# Mutating a minibinder against an anti-sigma-factor antagonist

The target, an anti-sigma-factor antagonist from Ectothiorhodospiraceae: MSRAGGKQAQLESTGEAGRFQLSGDLSFETVPGLWAEAERLFRGSGDVELDLGAVARTDSAGLALLVALTRRAAQHDQAIRFCHFPEQLRAMARLSGLADFLQLAPEKA

The starting binder, 70 residues long: MSFKEKIRRRMREVIDKMERKKEKGEEAKIILNMVKFLKKFFDEFGDEGENDEFDERLLRWLERLAKRLA

In silico complex, binder last:
């Protein structure tokens, strides 16, 4: 779900099983909708790979979303990986001590 | 007490400590806002299921944050 006017975010299947893309702005306003989409899309998916390369802007709400998704995956015996982790999110994860918490893909594929 | 209840208690404790200390750096703002948002997720969506290993790691992380503020 997204909004017109500049605060937009979307979570979509890439068309390949278990692979999804997150795009747009991750913020307090967009993250609840992204969570709702994850609940719908990840159900029954098996392992999840979430591509973050199209994330334009993010803040601590975005980081919190990723931690919550990781917890959700663990509760469902799903593995979740994040690809193309934005440097801003990586910096925030390091500052908060959460870098080891998230399943970050290596900087090179 | 369940891991969920321990986590809620620790999140409240971290938030209270950070707000009491009134730290204003960028790092402190990032951490405080992130814990507040995680608590919101946990309160609204986190009651289903249980994964003791992940929740134990989360609790340890919260305890480390609380010690940083001591």
């Amino acid at each position: 779900m997204s909004r017109a006017g500049g605060k937009q975010a979307q979570l979509e299947s890439t068309g390949e099983a278990g692979r999804f893309q997150l795009s747009g702005d991750l913020s307090f306003e967009t993250v609840p909708g992204l969570w709702a989409e994850a609940e719908r899309l990840f159900r029954g998916s098996g392992d999840v790979e979430l591509d973050l390369g199209a994330v334009a802007r993010t803040d601590s709400a975005g980081l919190a979303l990723l931690v919550a998704l990781t917890r959700r995956a663990a509760q469902h015996d799903q593995a979740i990986r994040f690809c193309h982790f934005p440097e801003q999110l990586r910096a925030m994860a390091r500052l908060s001590g959460l870098a080891d918490f998230l399943q970050l893909a290596p900087e090179k594929a | 007490m369940s891991f969920k209840e321990k986590i809620r208690r620790r999140m409240r404790e971290v938030i209270d400590k950070m707000e009491r200390k009134k730290e204003k750096g960028e790092e402190a703002k990032i951490i405080l806002n992130m814990v507040k948002f995680l608590k919101k997720f946990f309160d609204e969506f986190g009651d289903e299921g249980e994964n003791d290993e992940f929740d134990e790691r989360l609790l340890r992380w919260l305890e480390r944050l609380a010690k940083r503020l001591a």

The site is a mostly helical, largely nonpolar surface. The binder's second helix runs from target Met92 and Leu95, across Leu63 and Ala64, toward Phe28 and Trp35. The following loop meets target Arg71 and Gln75, and the third helix lies against target Gly97, Leu98 and Phe101. All structures and binding effects here are computed, not measured. Mutations always refer to the binder.

Round 1. Under phenylalanine 37 to isoleucine, glutamate 50 to tyrosine, phenylalanine 54 to leucine and leucine 58 to phenylalanine, predicted affinity falls sharply. No reliable complex emerges. Two rings are removed, one from beside target Phe28 and one from beside target Arg71 and Phe101, but no single mutation can be blamed.

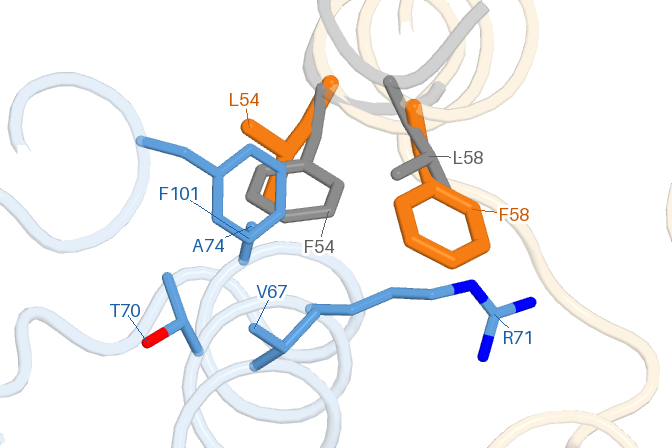
Phenylalanine 54 to leucine and leucine 58 to phenylalanine near target Arg71 and Phe101, with old side chains gray, new ones orange and target residues blue. Here and below, any dashes link polar atoms that lie close in one sampled model; the text counts only contacts that most of the models share.

Round 2. For tryptophan 61 to valine, the predicted call is no difference. Valine touches target Phe101 but gives up tryptophan's hydrogen bond to the target Ser96 backbone and its packing against Gly97 and Leu98. New contacts from binder Leu58, Leu65 and Arg68 may compensate. Tryptophan stays.

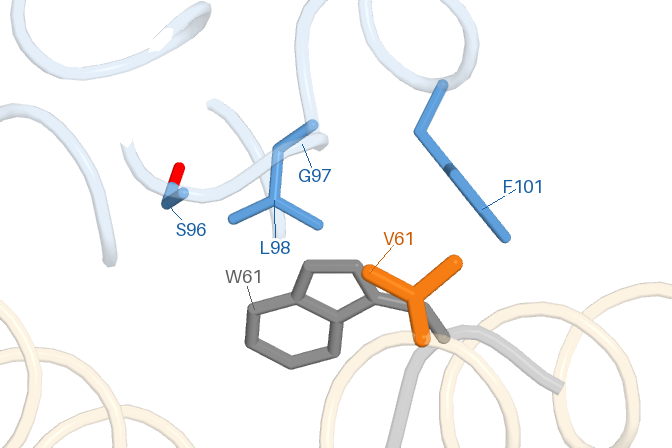
Tryptophan 61 to valine, with target Ser96, Gly97, Leu98 and Phe101.

Round 3. Phenylalanine 41 to isoleucine with tryptophan 61 to leucine registers as probably neutral for predicted affinity. Ile41 retains target Trp35 and Ala68 but loses Val31 and Leu65. Leu61 cannot hydrogen-bond through its side chain, yet covers target Gly97, Leu98 and Phe101. Neither is kept.

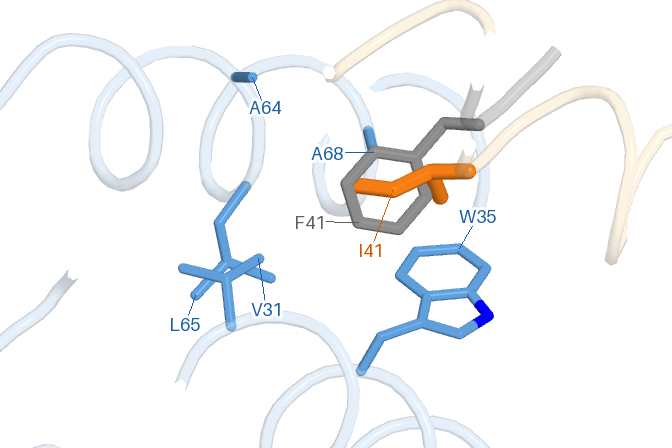
Phenylalanine 41 to isoleucine, with target Val31, Trp35, Leu65 and Ala68.

Round 4. In a word, the prediction for methionine 34 to leucine is better. Both side chains contact target Leu63, Ala64 and Leu98, while binder Ile30 gains target Leu95 and contacts with target Gly97 lapse. Leucine, being less flexible, may fill this greasy patch at a smaller entropic cost. This becomes the best design so far.

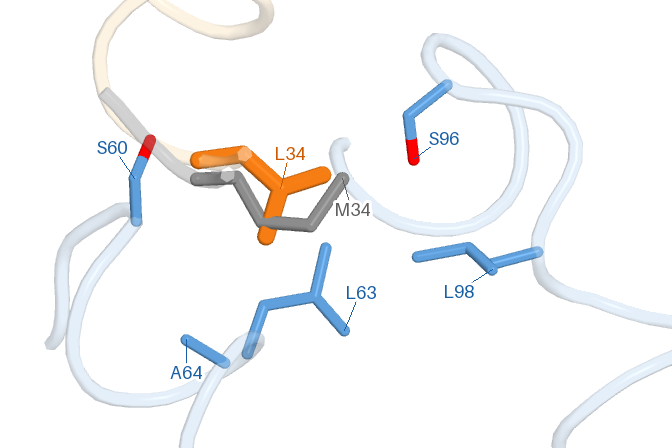
Methionine 34 to leucine, with target Leu63, Ala64 and Leu98.

Round 5. With leucine 34 to lysine and arginine 64 to phenylalanine, the binder is predicted to bind far less tightly. The complex cannot be modelled with confidence. Binder Arg64 only grazed target Gly97, so the likelier cause is lysine's charge, costly to bury against target Leu63 and Leu98.

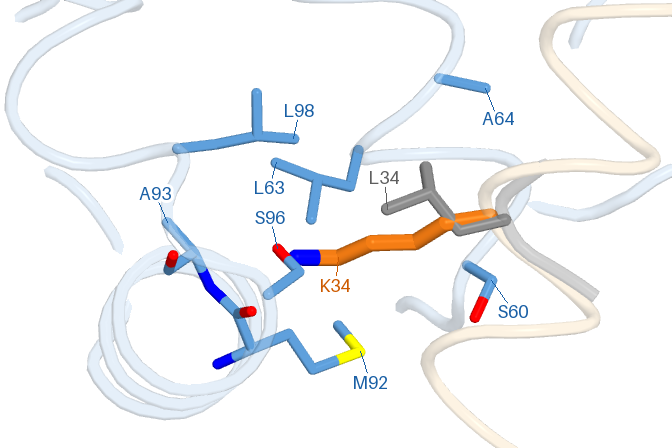
Leucine 34 to lysine, laid onto the earlier design's pose beside target Leu63, Ala64 and Leu98.

Round 6. Under phenylalanine 37 to histidine and phenylalanine 45 to tyrosine, predicted affinity goes up. His37 keeps the contacts with target Phe28, Ser60 and Ala61, Tyr45 stays against target Trp35, and loop hydrogen bonds to target Gln75 rearrange. More polar rings may suit the interface's edge, though the contacts do not explain the gain. Both are carried forward.

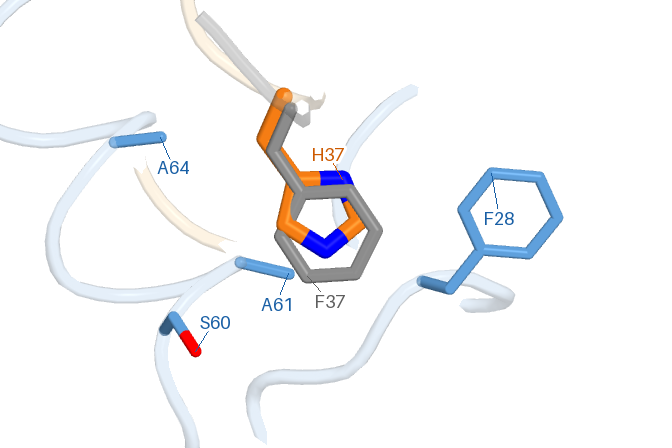
Phenylalanine 37 to histidine, with target Phe28, Ser60 and Ala61.

Round 7. For glutamate 27 to glutamine, isoleucine 30 to valine, leucine 38 to asparagine and arginine 57 to leucine, the predicted call is much worse. No dependable binding arrangement is found. Plausible costs include a shorter side chain against target Met92, an amide against nonpolar target Val67, and removal of arginine's hydrogen bond to the target Phe101 backbone.

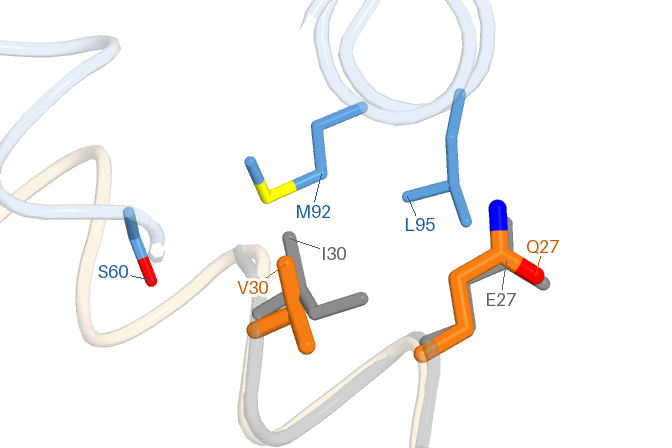
Isoleucine 30 to valine and glutamate 27 to glutamine, laid onto the earlier design's pose beside target Met92 and Leu95.

Round 8. Glutamate 27 to arginine, leucine 34 to phenylalanine, phenylalanine 41 to tyrosine and glycine 46 to alanine together signal a large predicted affinity loss. The binder shifts. Phe34, perhaps too bulky, retains only target Ala64, and the other three positions lose steady contact, including Gly46's backbone hydrogen bond to target Arg71.

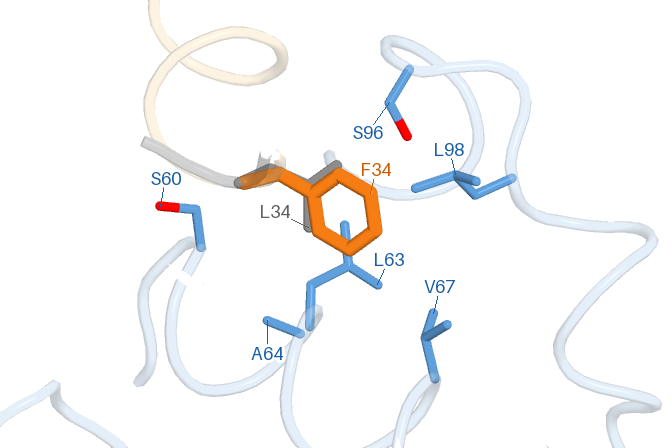
Leucine 34 to phenylalanine, with target Leu63, Ala64 and Leu98.

Round 9. Summed up, the prediction for leucines 34, 38 and 58 to isoleucine, plus glutamate 48 to leucine, is far worse. Ile38 and Ile58 keep their partners, but Ile34 trades target Ala64 and Leu98 for Ser60. Leu48 reaches target Trp35, while loop hydrogen bonds to target Arg71 and Gln75 disappear. Isoleucine branches next to the backbone, which may suit these helical positions poorly.

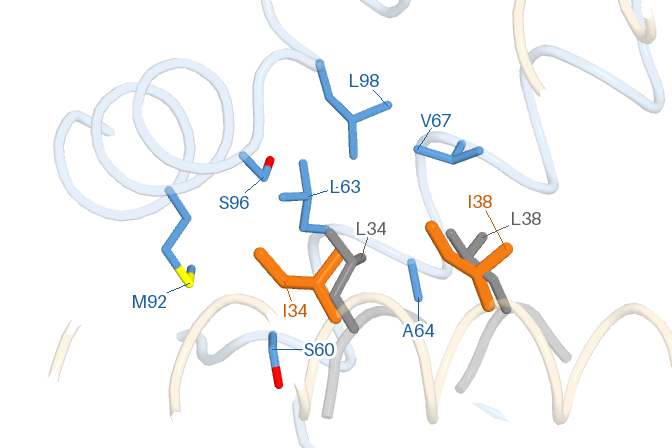
Leucines 34 and 38 to isoleucine, with target Ser60, Leu63, Ala64, Val67 and Leu98.

Round 10. With leucine 34 to asparagine, histidine 37 to asparagine, phenylalanine 42 to leucine and glutamate 48 to methionine, modelled binding is much weaker. Asn34 and Asn37 hydrogen-bond to target Ser96 and Ser60 respectively, but abandon target Leu63, Ala64, Leu98 and Phe28. Leu42 loses target Arg71, while Met48 gains target Trp35 and Gln75. The new bonds apparently cannot repay the lost packing.

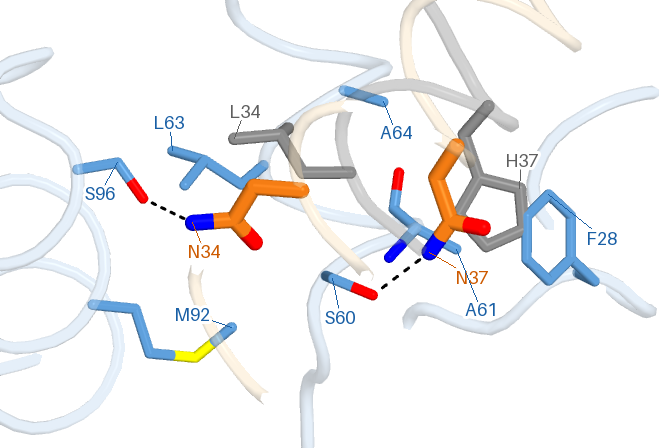
Leucine 34 and histidine 37 to asparagine, with target Phe28, Ser60, Leu63 and Ser96.

Round 11. Under leucine 38 to methionine, predicted affinity holds steady. Methionine keeps target Ala64 but loses Val67, suggesting that this position does not demand an exact fit. Leucine stays.

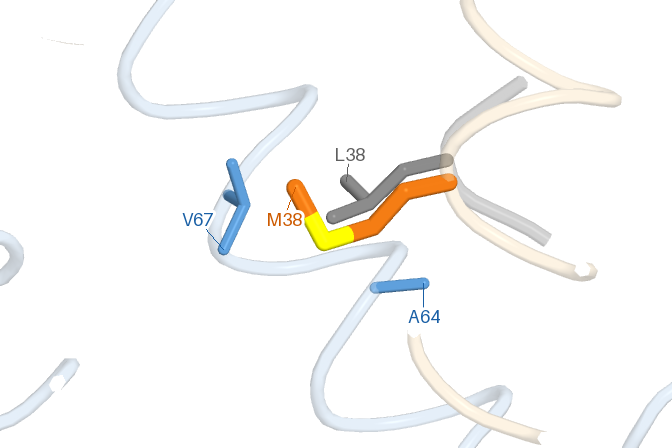
Leucine 38 to methionine, with target Ala64 and Val67.

Round 12. For asparagine 33 to aspartate and lysine 67 to arginine, the predicted call is no difference. Either residue at 33 just brushes target Ser60, and neither at 67 makes lasting contact, so there is probably little to gain or lose. Neither mutation is kept.

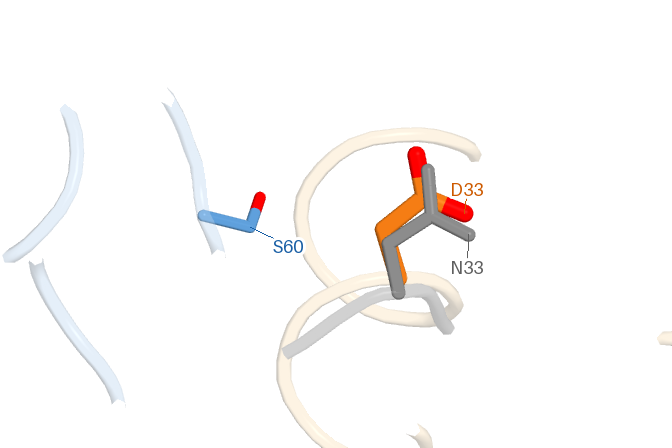
Asparagine 33 to aspartate, beside target Ser60.

Round 13. Phenylalanine 41 to glycine, phenylalanine 42 to tyrosine, glutamate 48 to aspartate and arginine 57 to alanine point to a large predicted affinity loss. No trustworthy complex is obtained. Glycine is a natural suspect, since it destabilizes helices and leaves nothing to cover target Val31, Trp35 and Ala68. Ala57 also forfeits arginine's hydrogen bond to target Phe101.

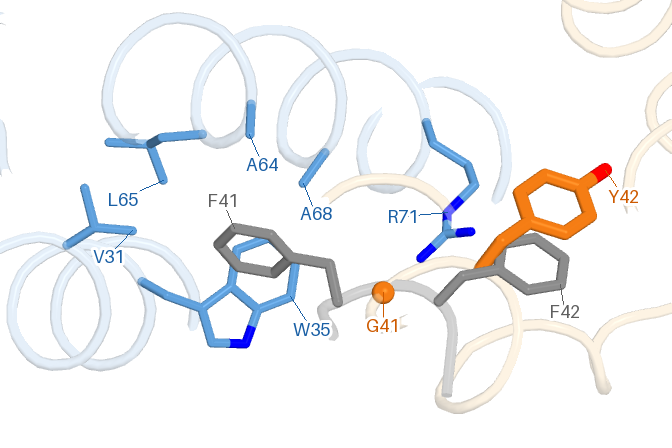
Phenylalanine 41 to glycine and phenylalanine 42 to tyrosine, with target Val31, Trp35, Ala68 and Arg71.

Round 14. In a word, the prediction for asparagine 33 to aspartate with aspartate 47 to serine is neutral. Asp33 again only skims target Ser60, and loop position 47 makes no steady contact before or after. The best design so far stands.

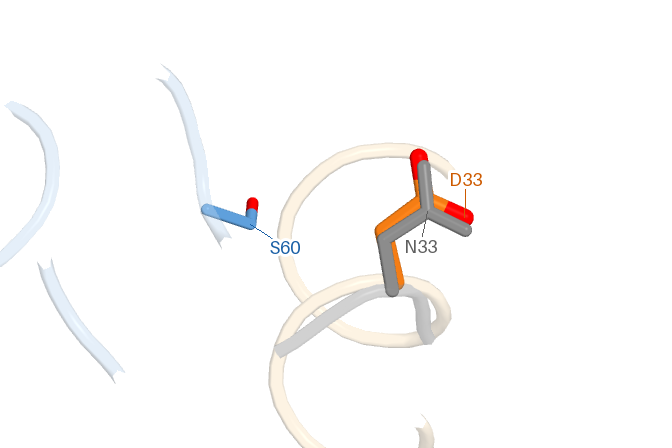
Asparagine 33 to aspartate, with target Ser60.

Round 15. With leucine 38 to alanine and phenylalanine 41 to isoleucine, the binder is predicted to bind about as tightly. Ala38 loses target Val67 and scarcely reaches Ala64, while Ile41 holds target Val31, Ala64 and Leu65 but not Trp35 or Ala68. Smaller nonpolar side chains seem tolerated here, but neither is adopted.

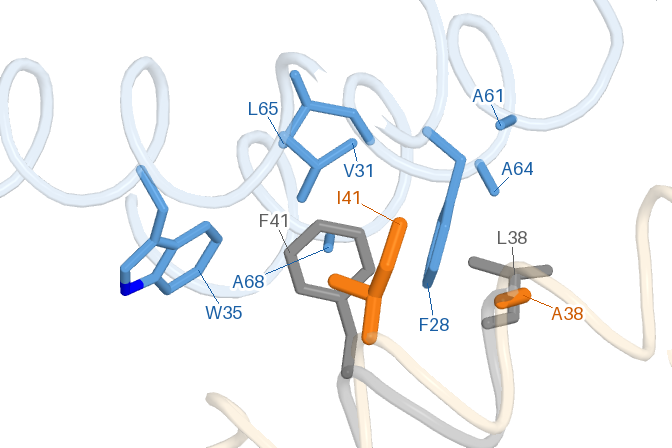
Phenylalanine 41 to isoleucine and leucine 38 to alanine, with target Val31, Trp35, Ala64 and Leu65.

Round 16. Under phenylalanine 41 to isoleucine, glutamate 50 to glutamine, phenylalanine 54 to threonine and arginine 68 to glutamine, predicted affinity goes up. Ile41 covers target Val31, Trp35, Ala64 and Ala68, losing Leu65. Thr54 keeps target Arg71, Ala74 and Phe101, losing Thr70. Backbone hydrogen bonding to target Gln75 passes from binder residues 50 and 51 to Gly49, and Gln68 lacks Arg68's faint contacts. These changes do not explain the gain, and no mutation can claim it alone. All four are kept.

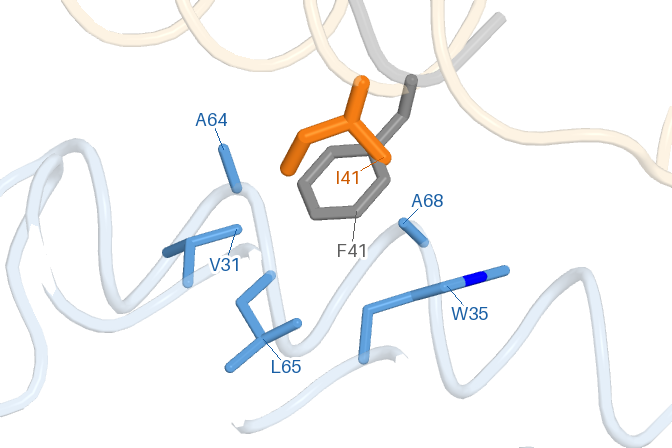
Phenylalanine 41 to isoleucine, with target Val31, Trp35, Ala64 and Ala68.

The best design overall combines the mutations of rounds 4, 6 and 16. It has a confidently modelled interface and is predicted to bind far better than the starting binder.

Its sequence: MSFKEKIRRRMREVIDKMERKKEKGEEAKIILNLVKHLKKIFDEYGDEGQNDETDERLLRWLERLAKQLA

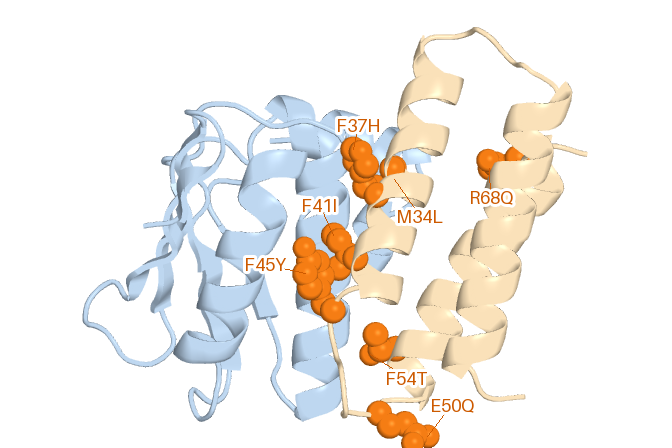
The final complex, with the target pale blue, the binder pale orange and side chains that differ from the start as orange spheres.

The predictions favor a nonpolar stripe along the binder's second helix. Leucine at 34, against target Leu63 and Ala64, is the only gain traced to a single mutation. Position 41 suits isoleucine or phenylalanine over target Val31 and Trp35, and position 38 accepts several nonpolar sizes. Histidine at 37 and tyrosine at 45, favored as a pair, meet target Phe28 and Trp35.

Elsewhere, the favored design keeps binder Ile30 against target Met92, binder Phe42 and the Asp55 salt bridge at target Arg71, and binder Thr54, Arg57 and Leu58 around target Phe101. Position 61 accepts tryptophan, leucine or valine, while the mutations tried at 33, 47 and 67 matter little.

The predictions argue against charged, polar, aromatic or beta-branched residues at 34, asparagine at 38 and glycine at 41, although each was tried only alongside other mutations. Above all, they favor preserving central nonpolar packing over exchanging it for new hydrogen bonds.